Mutations in a minibinder against ribosome-binding factor A

The target was ribosome-binding factor A from Chlamydia pneumoniae.

Target sequence: MTENRRIKRVNALLQEAIAKVILKDVKHPKISNLWITVTRVSLSKDLHSARVYVSVMPHENTKEEALEALKVSAGFIAHRASKNVVLKYFPELHFYLDDIFSPQDYIENLLWQIQEKEKS

Starting binder sequence: NHFSEKELKEIAKKLKPVVKVLKELEKMGTKAAGMFRKGGYQIVELYVENPDVGKIHYEALKKKAEKYKEKDPELYKVLKKLVKAMEPLFQ

Folding the sequences together gives this model.
Amino acid sequence: MTENRRIKRVNALLQEAIAKVILKDVKHPKISNLWITVTRVSLSKDLHSARVYVSVMPHENTKEEALEALKVSAGFIAHRASKNVVLKYFPELHFYLDDIFSPQDYIENLLWQIQEKEKS
Amino acid sequence: NHFSEKELKEIAKKLKPVVKVLKELEKMGTKAAGMFRKGGYQIVELYVENPDVGKIHYEALKKKAEKYKEKDPELYKVLKKLVKAMEPLFQ
């Protein structure tokens, strides 16, 4: 068993718990009225904080307000999410916009790789 | 590289029908169709990386799609195809 596999598992559990709270329990108008996707969670090496990356749609003029609302709601989100995860200490949450990755490019590259392996 | 070759082939079988519908959304060219296309690709990637999170966002997409039943019936037809195509990912 490696530390990397353990960290990946914890990140996945945090991502699930945080996504549930954001989508089901947060009633802030700048959050609940937007299309928010929790795309990645990255726990710090000391396990005390987690970076939470989100995508916000519509993108223009609303993403910064949504990010600020998430930051203000971070304590509420952490408290609610902690009820659904078996951890000794729930990390402090820090929210960031995920404006860089392209899911379409990722998926099409994955499908292309599979197609190439089938030809050999 | 966290998938075996067999797992990748099974994933590809499930993803191809979904991607086909996402490309239909691209062809529609409206702002709403574009949002569902982008959201759909996000859910597909989440299915690959963390399917439990993918399911949460899939359920949210289904609710958003229902808001278009009367507002935009042409988009709604394609969204129902998308929801149906995604269903095997999250059963």

All structures and binding outcomes described here were predicted by computation, and none was measured.

The first candidate put tyrosine in place of the binder's Glu45, which lay in helix 2 against target Phe101, Pro103 and Tyr106. This variant was predicted to bind better and became the parent, the design on which further mutations were made. Tyrosine kept the same neighbours, and its ring probably suited that largely nonpolar patch better than a carboxylate did.

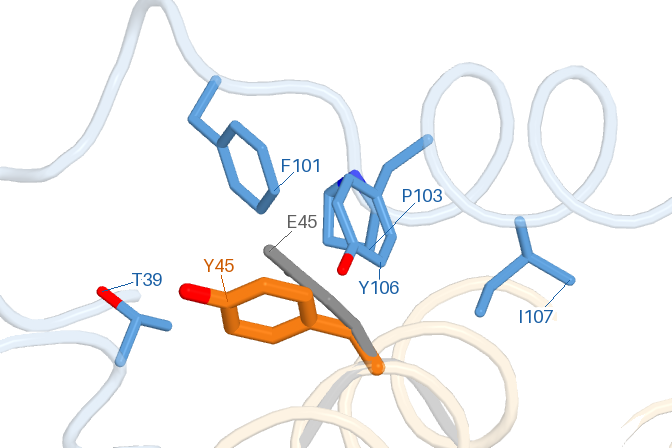
Tyrosine (orange) in place of Glu45 (gray), with target Thr39, Phe101, Pro103, Tyr106 and Ile107 in blue. Here and below, any dashes link polar atoms that lie close in one sampled model; a bond that most other predictions lack is treated as absent in the text.

Next came leucine in place of Ile56, a helix 3 residue touching target Glu16, Ala19 and Lys20. This binder was computed to bind about as strongly as the parent, which was retained. Leucine lost Glu16 but kept the other contacts, so either isomer seemed to fit.

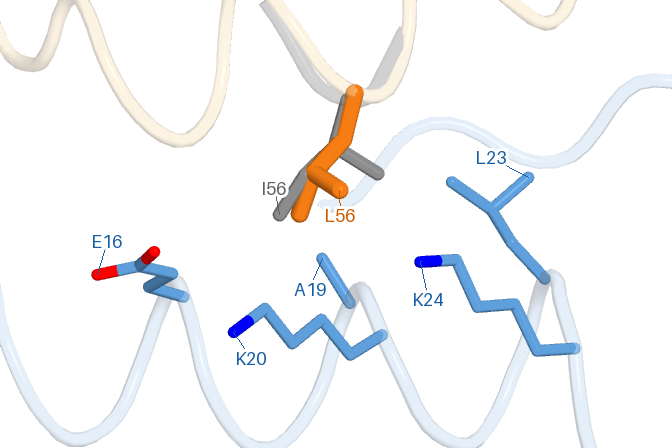
Leucine in place of Ile56, with target Glu16, Ala19 and Lys20.

Asparagine in place of Arg37, glycine in place of Tyr41 and leucine in place of Lys64 came together. On the target, the arginine had hydrogen-bonded to Gln104, the tyrosine had covered Pro103, Gln104 and Ile107, and the lysine had touched Trp35. The combination was a predicted setback. Asparagine and leucine preserved their contacts while glycine only grazed the surface, making the missing ring a plausible but unproven cause.

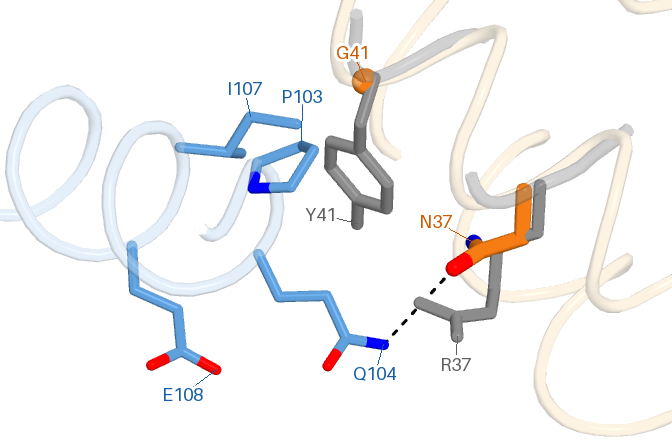
Glycine in place of Tyr41 and asparagine in place of Arg37, with target Pro103, Gln104 and Ile107.

Methionine went in place of Val48, which rested against target Tyr106 and Leu110. The modelled interface bound no differently, and valine stayed. Methionine held Leu110 but not Tyr106, so its extra length apparently bought nothing.

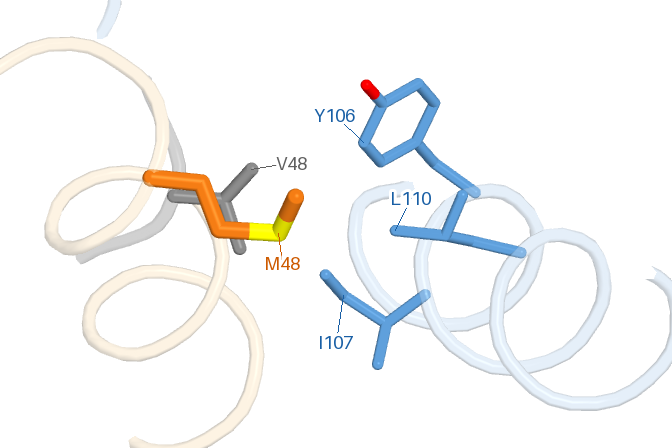
Methionine in place of Val48, with target Tyr106, Ile107 and Leu110.

Another candidate carried threonine in place of Leu15, leucine in place of Gln42 and tyrosine in place of Val48. Leu15 had touched target Ile107 and Leu111, Gln42 had hydrogen-bonded to target Thr37 and Ser55, and Val48 had met target Tyr106 and Leu110. Predicted binding was far weaker than the parent's. Threonine kept only Leu111, leucine could not form the hydrogen bonds, and tyrosine merely brushed Ile107. These losses may have added up.

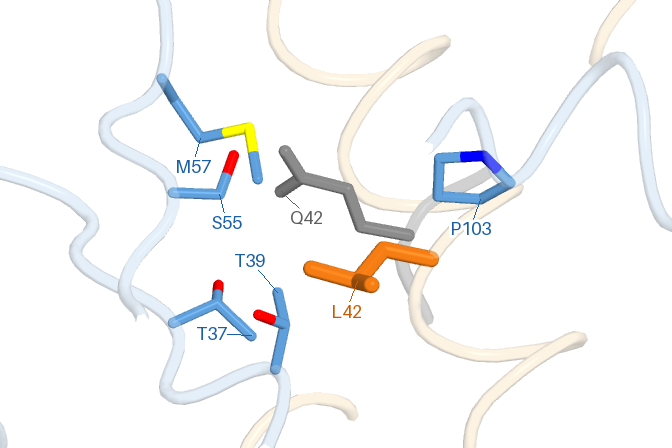
Leucine in place of Gln42, with target Thr37, Ser55 and Pro103.

Leucine was tried in place of Lys38, which leaned on target Met57. The prediction was a wash, so lysine remained. Leucine made the same contact, suggesting that a hydrocarbon chain sufficed there without the charge.

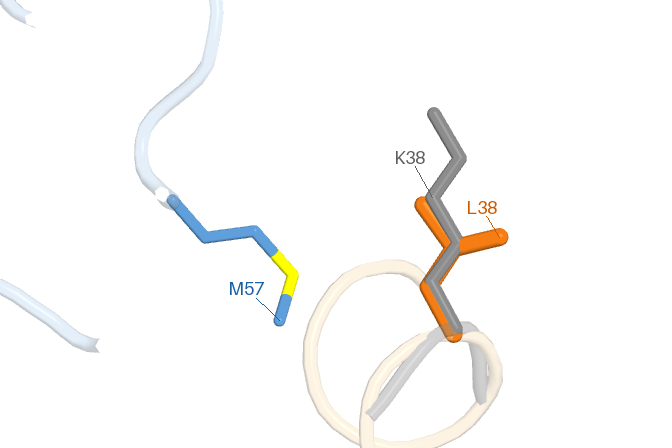
Leucine in place of Lys38, with target Met57.

Aspartate went in place of Gln42, which touched target Pro103 besides bonding to Thr37 and Ser55. The interface was predicted to bind much as before, and the parent stood. The shorter side chain lost Pro103 but kept both hydrogen bonds, which may explain the tolerance.

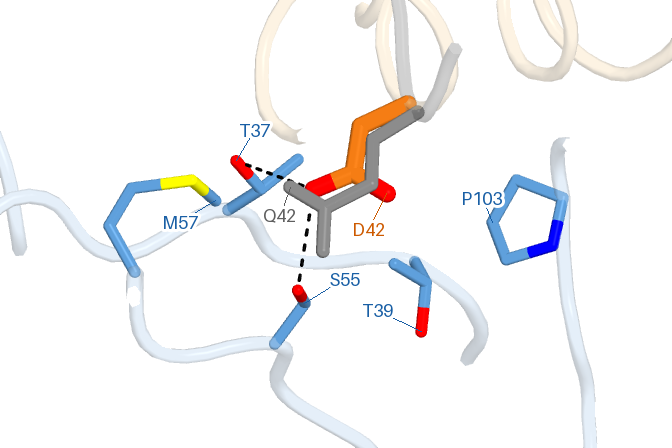
Aspartate in place of Gln42, with target Thr37, Ser55 and Pro103.

Methionine in place of Phe36 was combined with leucine in place of Gln42 and tyrosine in place of His57. On the target, the phenylalanine had touched Trp35, the glutamine had bonded to Thr37 and Ser55, and the histidine had met Leu23 and Thr37 while bonding to the Val38 backbone. Computed binding roughly matched the parent's, and none was kept. Methionine still touched Trp35, and tyrosine bonded to the backbone of both Ile36 and Val38, perhaps offsetting the bonds that leucine gave up.

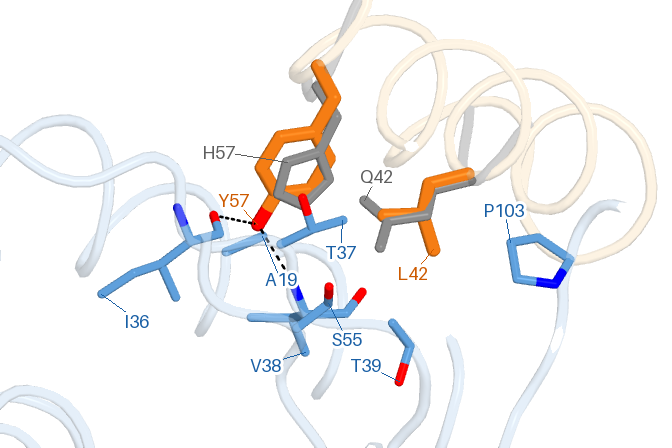
Tyrosine in place of His57 and leucine in place of Gln42, with target Ile36, Thr37, Val38 and Ser55.

The following candidate had phenylalanine in place of Val19, leucine in place of Gln42 and methionine in place of Lys64. The old residues had, respectively, grazed target Ile107 and Leu111, bonded to target Thr37 and Ser55, and touched target Trp35. The set was predicted to be a step back. Phenylalanine made fuller contact and methionine kept Trp35, but leucine again lost the hydrogen bonds. That loss may have contributed, though no mutation was isolated.

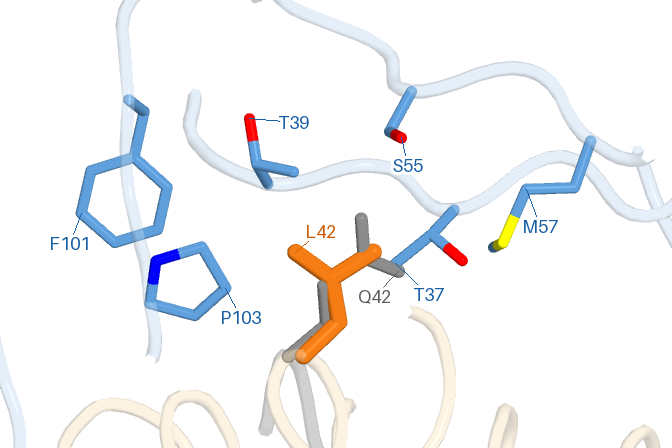
Leucine in place of Gln42, with target Thr37, Ser55, Phe101 and Pro103.

Threonine went in place of Arg37, the hydrogen-bond partner of target Gln104. Modelled binding was essentially unchanged, and arginine stayed. Threonine made no lasting target contact, which suggested that the bond was worth little.

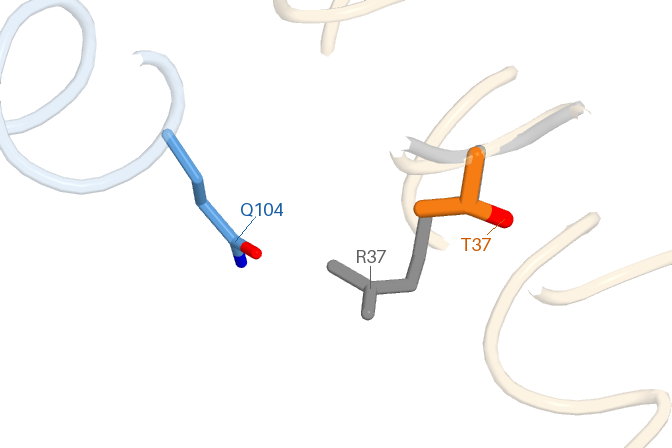
Threonine in place of Arg37, with target Gln104.

Alanine was evaluated in place of Val44, which faced target Ile107. This binder was predicted to bind more strongly and became the parent. Alanine still touched Ile107, and binder Tyr45 gained a hydrogen bond to the backbone of target Thr39. The smaller side chain may have let helix 2 settle better, although that bond had also appeared in candidates with no gain.

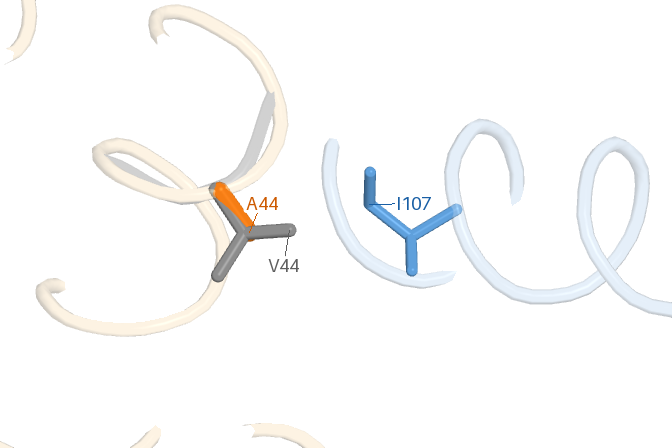
Alanine in place of Val44, with target Ile107.

Arginine in place of Lys16 came with glutamate in place of Gln42 and leucine in place of Ile56. On the target, the lysine had skimmed Leu111, the glutamine had bonded to Thr37 and Ser55, and the isoleucine had touched Glu16, Ala19 and Lys20. The result was a slight predicted improvement, and all three were carried forward. Arginine lay against Leu111 and formed a salt bridge with target Glu118, glutamate kept both bonds, and leucine kept Ala19 and Lys20. The bridge was a plausible contributor, but arginine was never introduced alone.

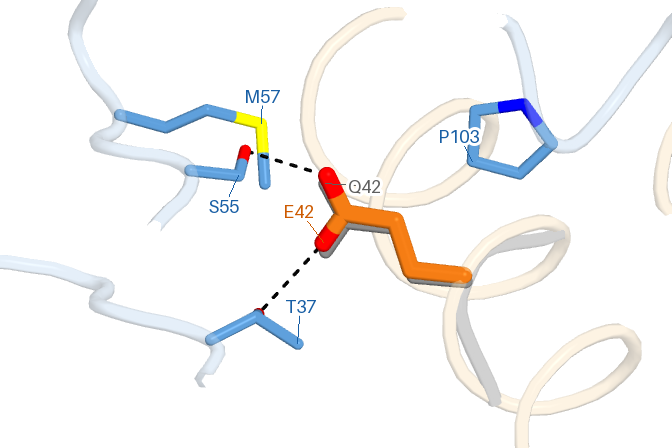
Glutamate in place of Gln42, with target Thr37, Ser55, Met57 and Pro103.

Lysine went in place of Tyr41, whose ring spanned target Pro103, Gln104 and Ile107. For this variant, the interface was predicted to bind worse. Lysine retained only Gln104, and binder Arg16 lost its salt bridge. As with glycine earlier, the patch seemed to miss a broad ring.

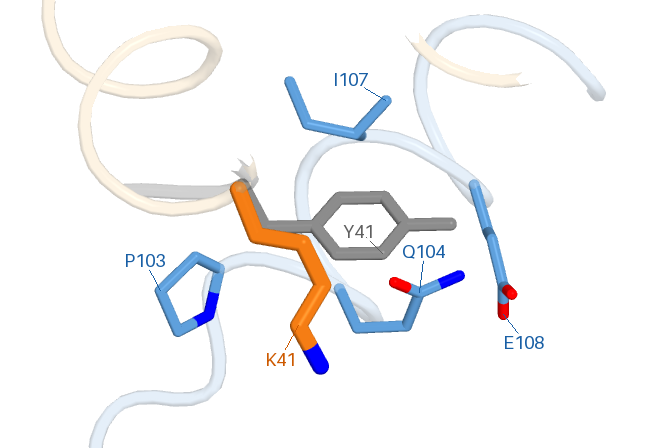
Lysine in place of Tyr41, with target Pro103, Gln104 and Ile107.

Lysine in place of Leu8, valine in place of Ala44 and methionine in place of His57 followed. The old residues had touched target Ile114, target Ile107, and target Leu23, Thr37 and Val38, respectively. This binder was computed to bind more weakly than the parent. Lysine kept Ile114 but approached the like charge of target Lys117, valine kept Ile107, and methionine shifted to target Trp35 with no backbone bond. Restoring valine undid an earlier gain, so the others were not necessarily to blame.

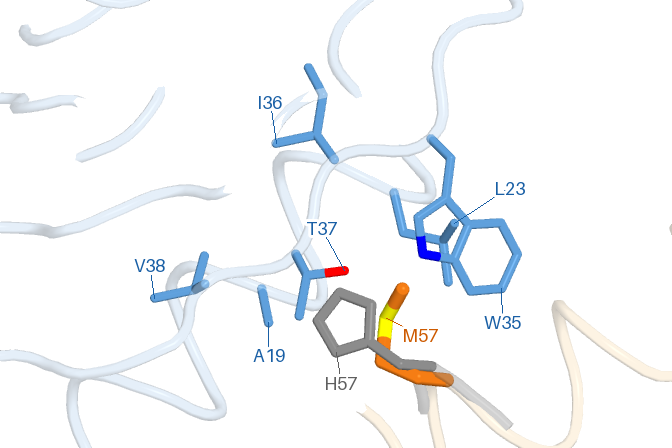
Methionine in place of His57, with target Leu23, Trp35, Thr37 and Val38.

Tyrosine was put in place of Met35, which sat against target Trp35, Met57 and Pro58. It was predicted to make little difference and was not kept. The ring held those contacts and added a hydrogen bond to the Pro58 backbone, perhaps only replacing a bond to water.

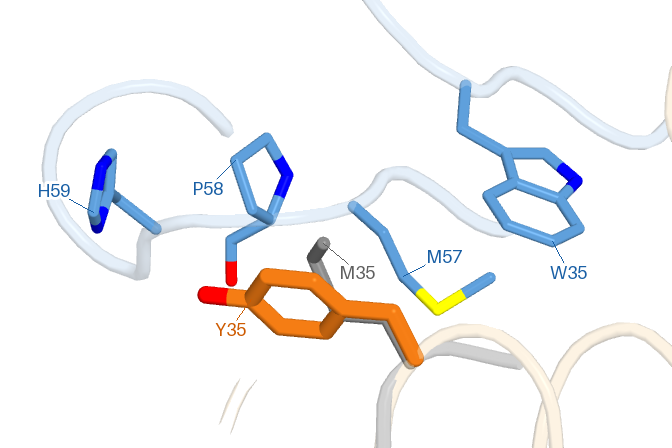
Tyrosine in place of Met35, with target Trp35, Met57 and Pro58.

Tryptophan went in place of Leu46, which only just reached target Gln15, Thr37, Val38 and Thr39. The modelled interface bound far worse. Tryptophan pressed against Gln15, Thr37 and Thr39, while binder Tyr45 lost its backbone bond and binder Phe36 left target Trp35. The bulky ring probably crowded a space that leucine already fitted.

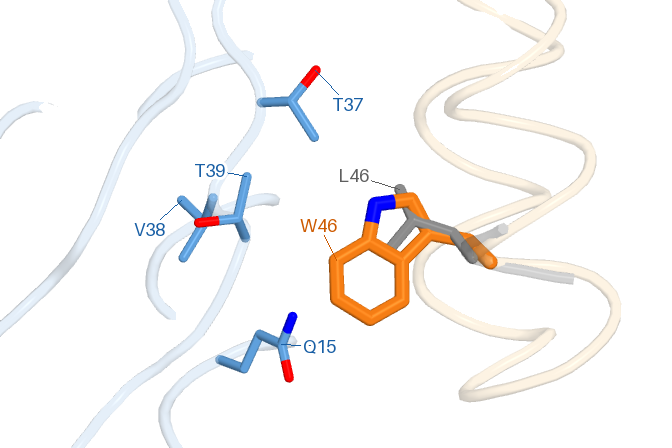
Tryptophan in place of Leu46, with target Gln15, Thr37, Val38 and Thr39.

Lysine was evaluated in place of His57, which touched target Leu23 and Thr37 and bonded to the Val38 backbone. Expected binding was about equal to the parent's, so histidine stayed. Lysine touched target Trp35 and Thr37 and bonded to the Ile36 backbone, apparently an adequate alternative hold on the same strand.

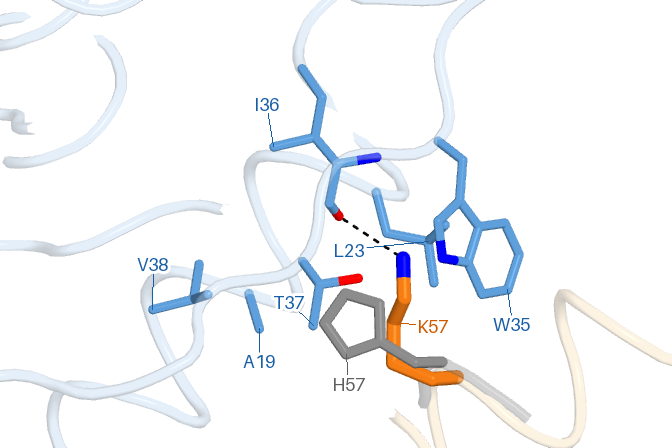
Lysine in place of His57, with target Trp35, Ile36, Thr37 and Val38.

Lysine in place of Arg16 was joined by leucine in place of both Ala44 and Asn50. On the target, the arginine had engaged Leu111 and Glu118, the alanine had touched Ile107, and the asparagine had hydrogen-bonded from a binder loop to Gln15 and the Ala12 backbone. This was a large predicted setback. The new side chains kept the packing contacts, but the salt bridge and the loop's hydrogen bonds vanished. Those losses and added bulk at binder position 44 could each have contributed.

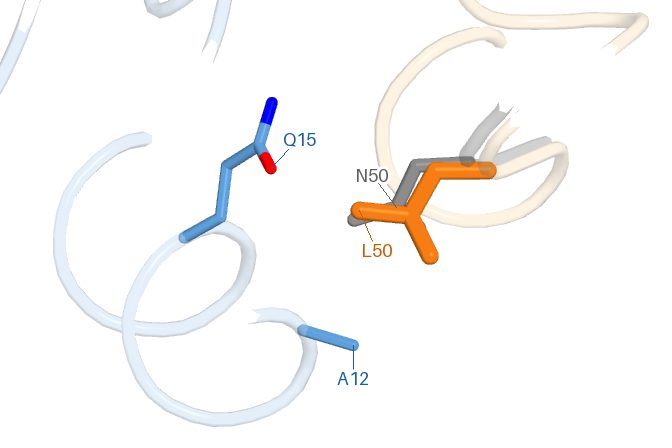
Leucine in place of Asn50, with target Ala12 and Gln15.

Asparagine went in place of Asp52, which lay against the similarly charged target Glu16. The interface was predicted to bind no differently, and the parent stood. A hydrogen bond replaced the apparent repulsion, so the contacts did not explain the lack of gain.

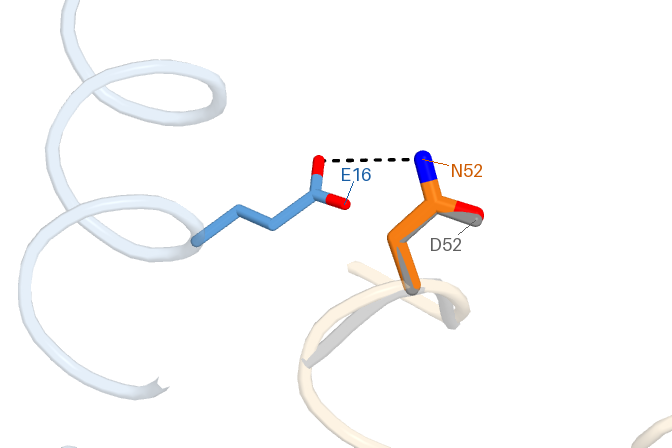
Asparagine in place of Asp52, with target Glu16.

The best design overall carried Arg16, Glu42, Ala44, Tyr45 and Leu56. It was predicted to bind far better than the start, with a confidently modelled interface.

Final binder sequence: NHFSEKELKEIAKKLRPVVKVLKELEKMGTKAAGMFRKGGYEIAYLYVENPDVGKLHYEALKKKAEKYKEKDPELYKVLKKLVKAMEPLFQ

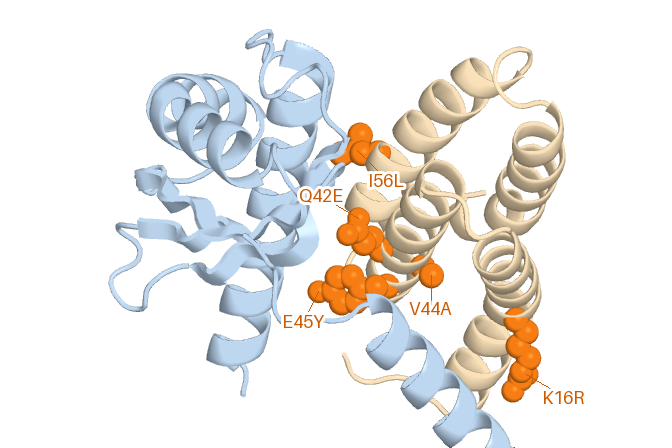
The final complex, with the target in pale blue, the binder in pale orange and side chains that differ from the start as orange spheres.

The predictions favored an interface centred on binder helix 2. They preferred tyrosine at position 45 against target Phe101, Pro103 and Tyr106, another at 41 across target Pro103, Gln104 and Ile107, a small alanine at 44, and leucine over tryptophan at 46. Glutamine, aspartate and glutamate at binder position 42 all bonded to target Thr37 and Ser55, and histidine or lysine at 57 could hold the target strand's backbone. Support for binder Asn50 beside target Ala12 and Gln15, and for binder Arg16 beside target Glu118, came only from combined mutations.

Binder positions 35, 37, 38, 48, 52 and 56 tolerated the single mutations tried. The predictions argued against great bulk at 46, valine at 44 and loss of the ring at 41, and more tentatively against nonpolar replacements for the hydrogen-bonding side chains at 42 and 50.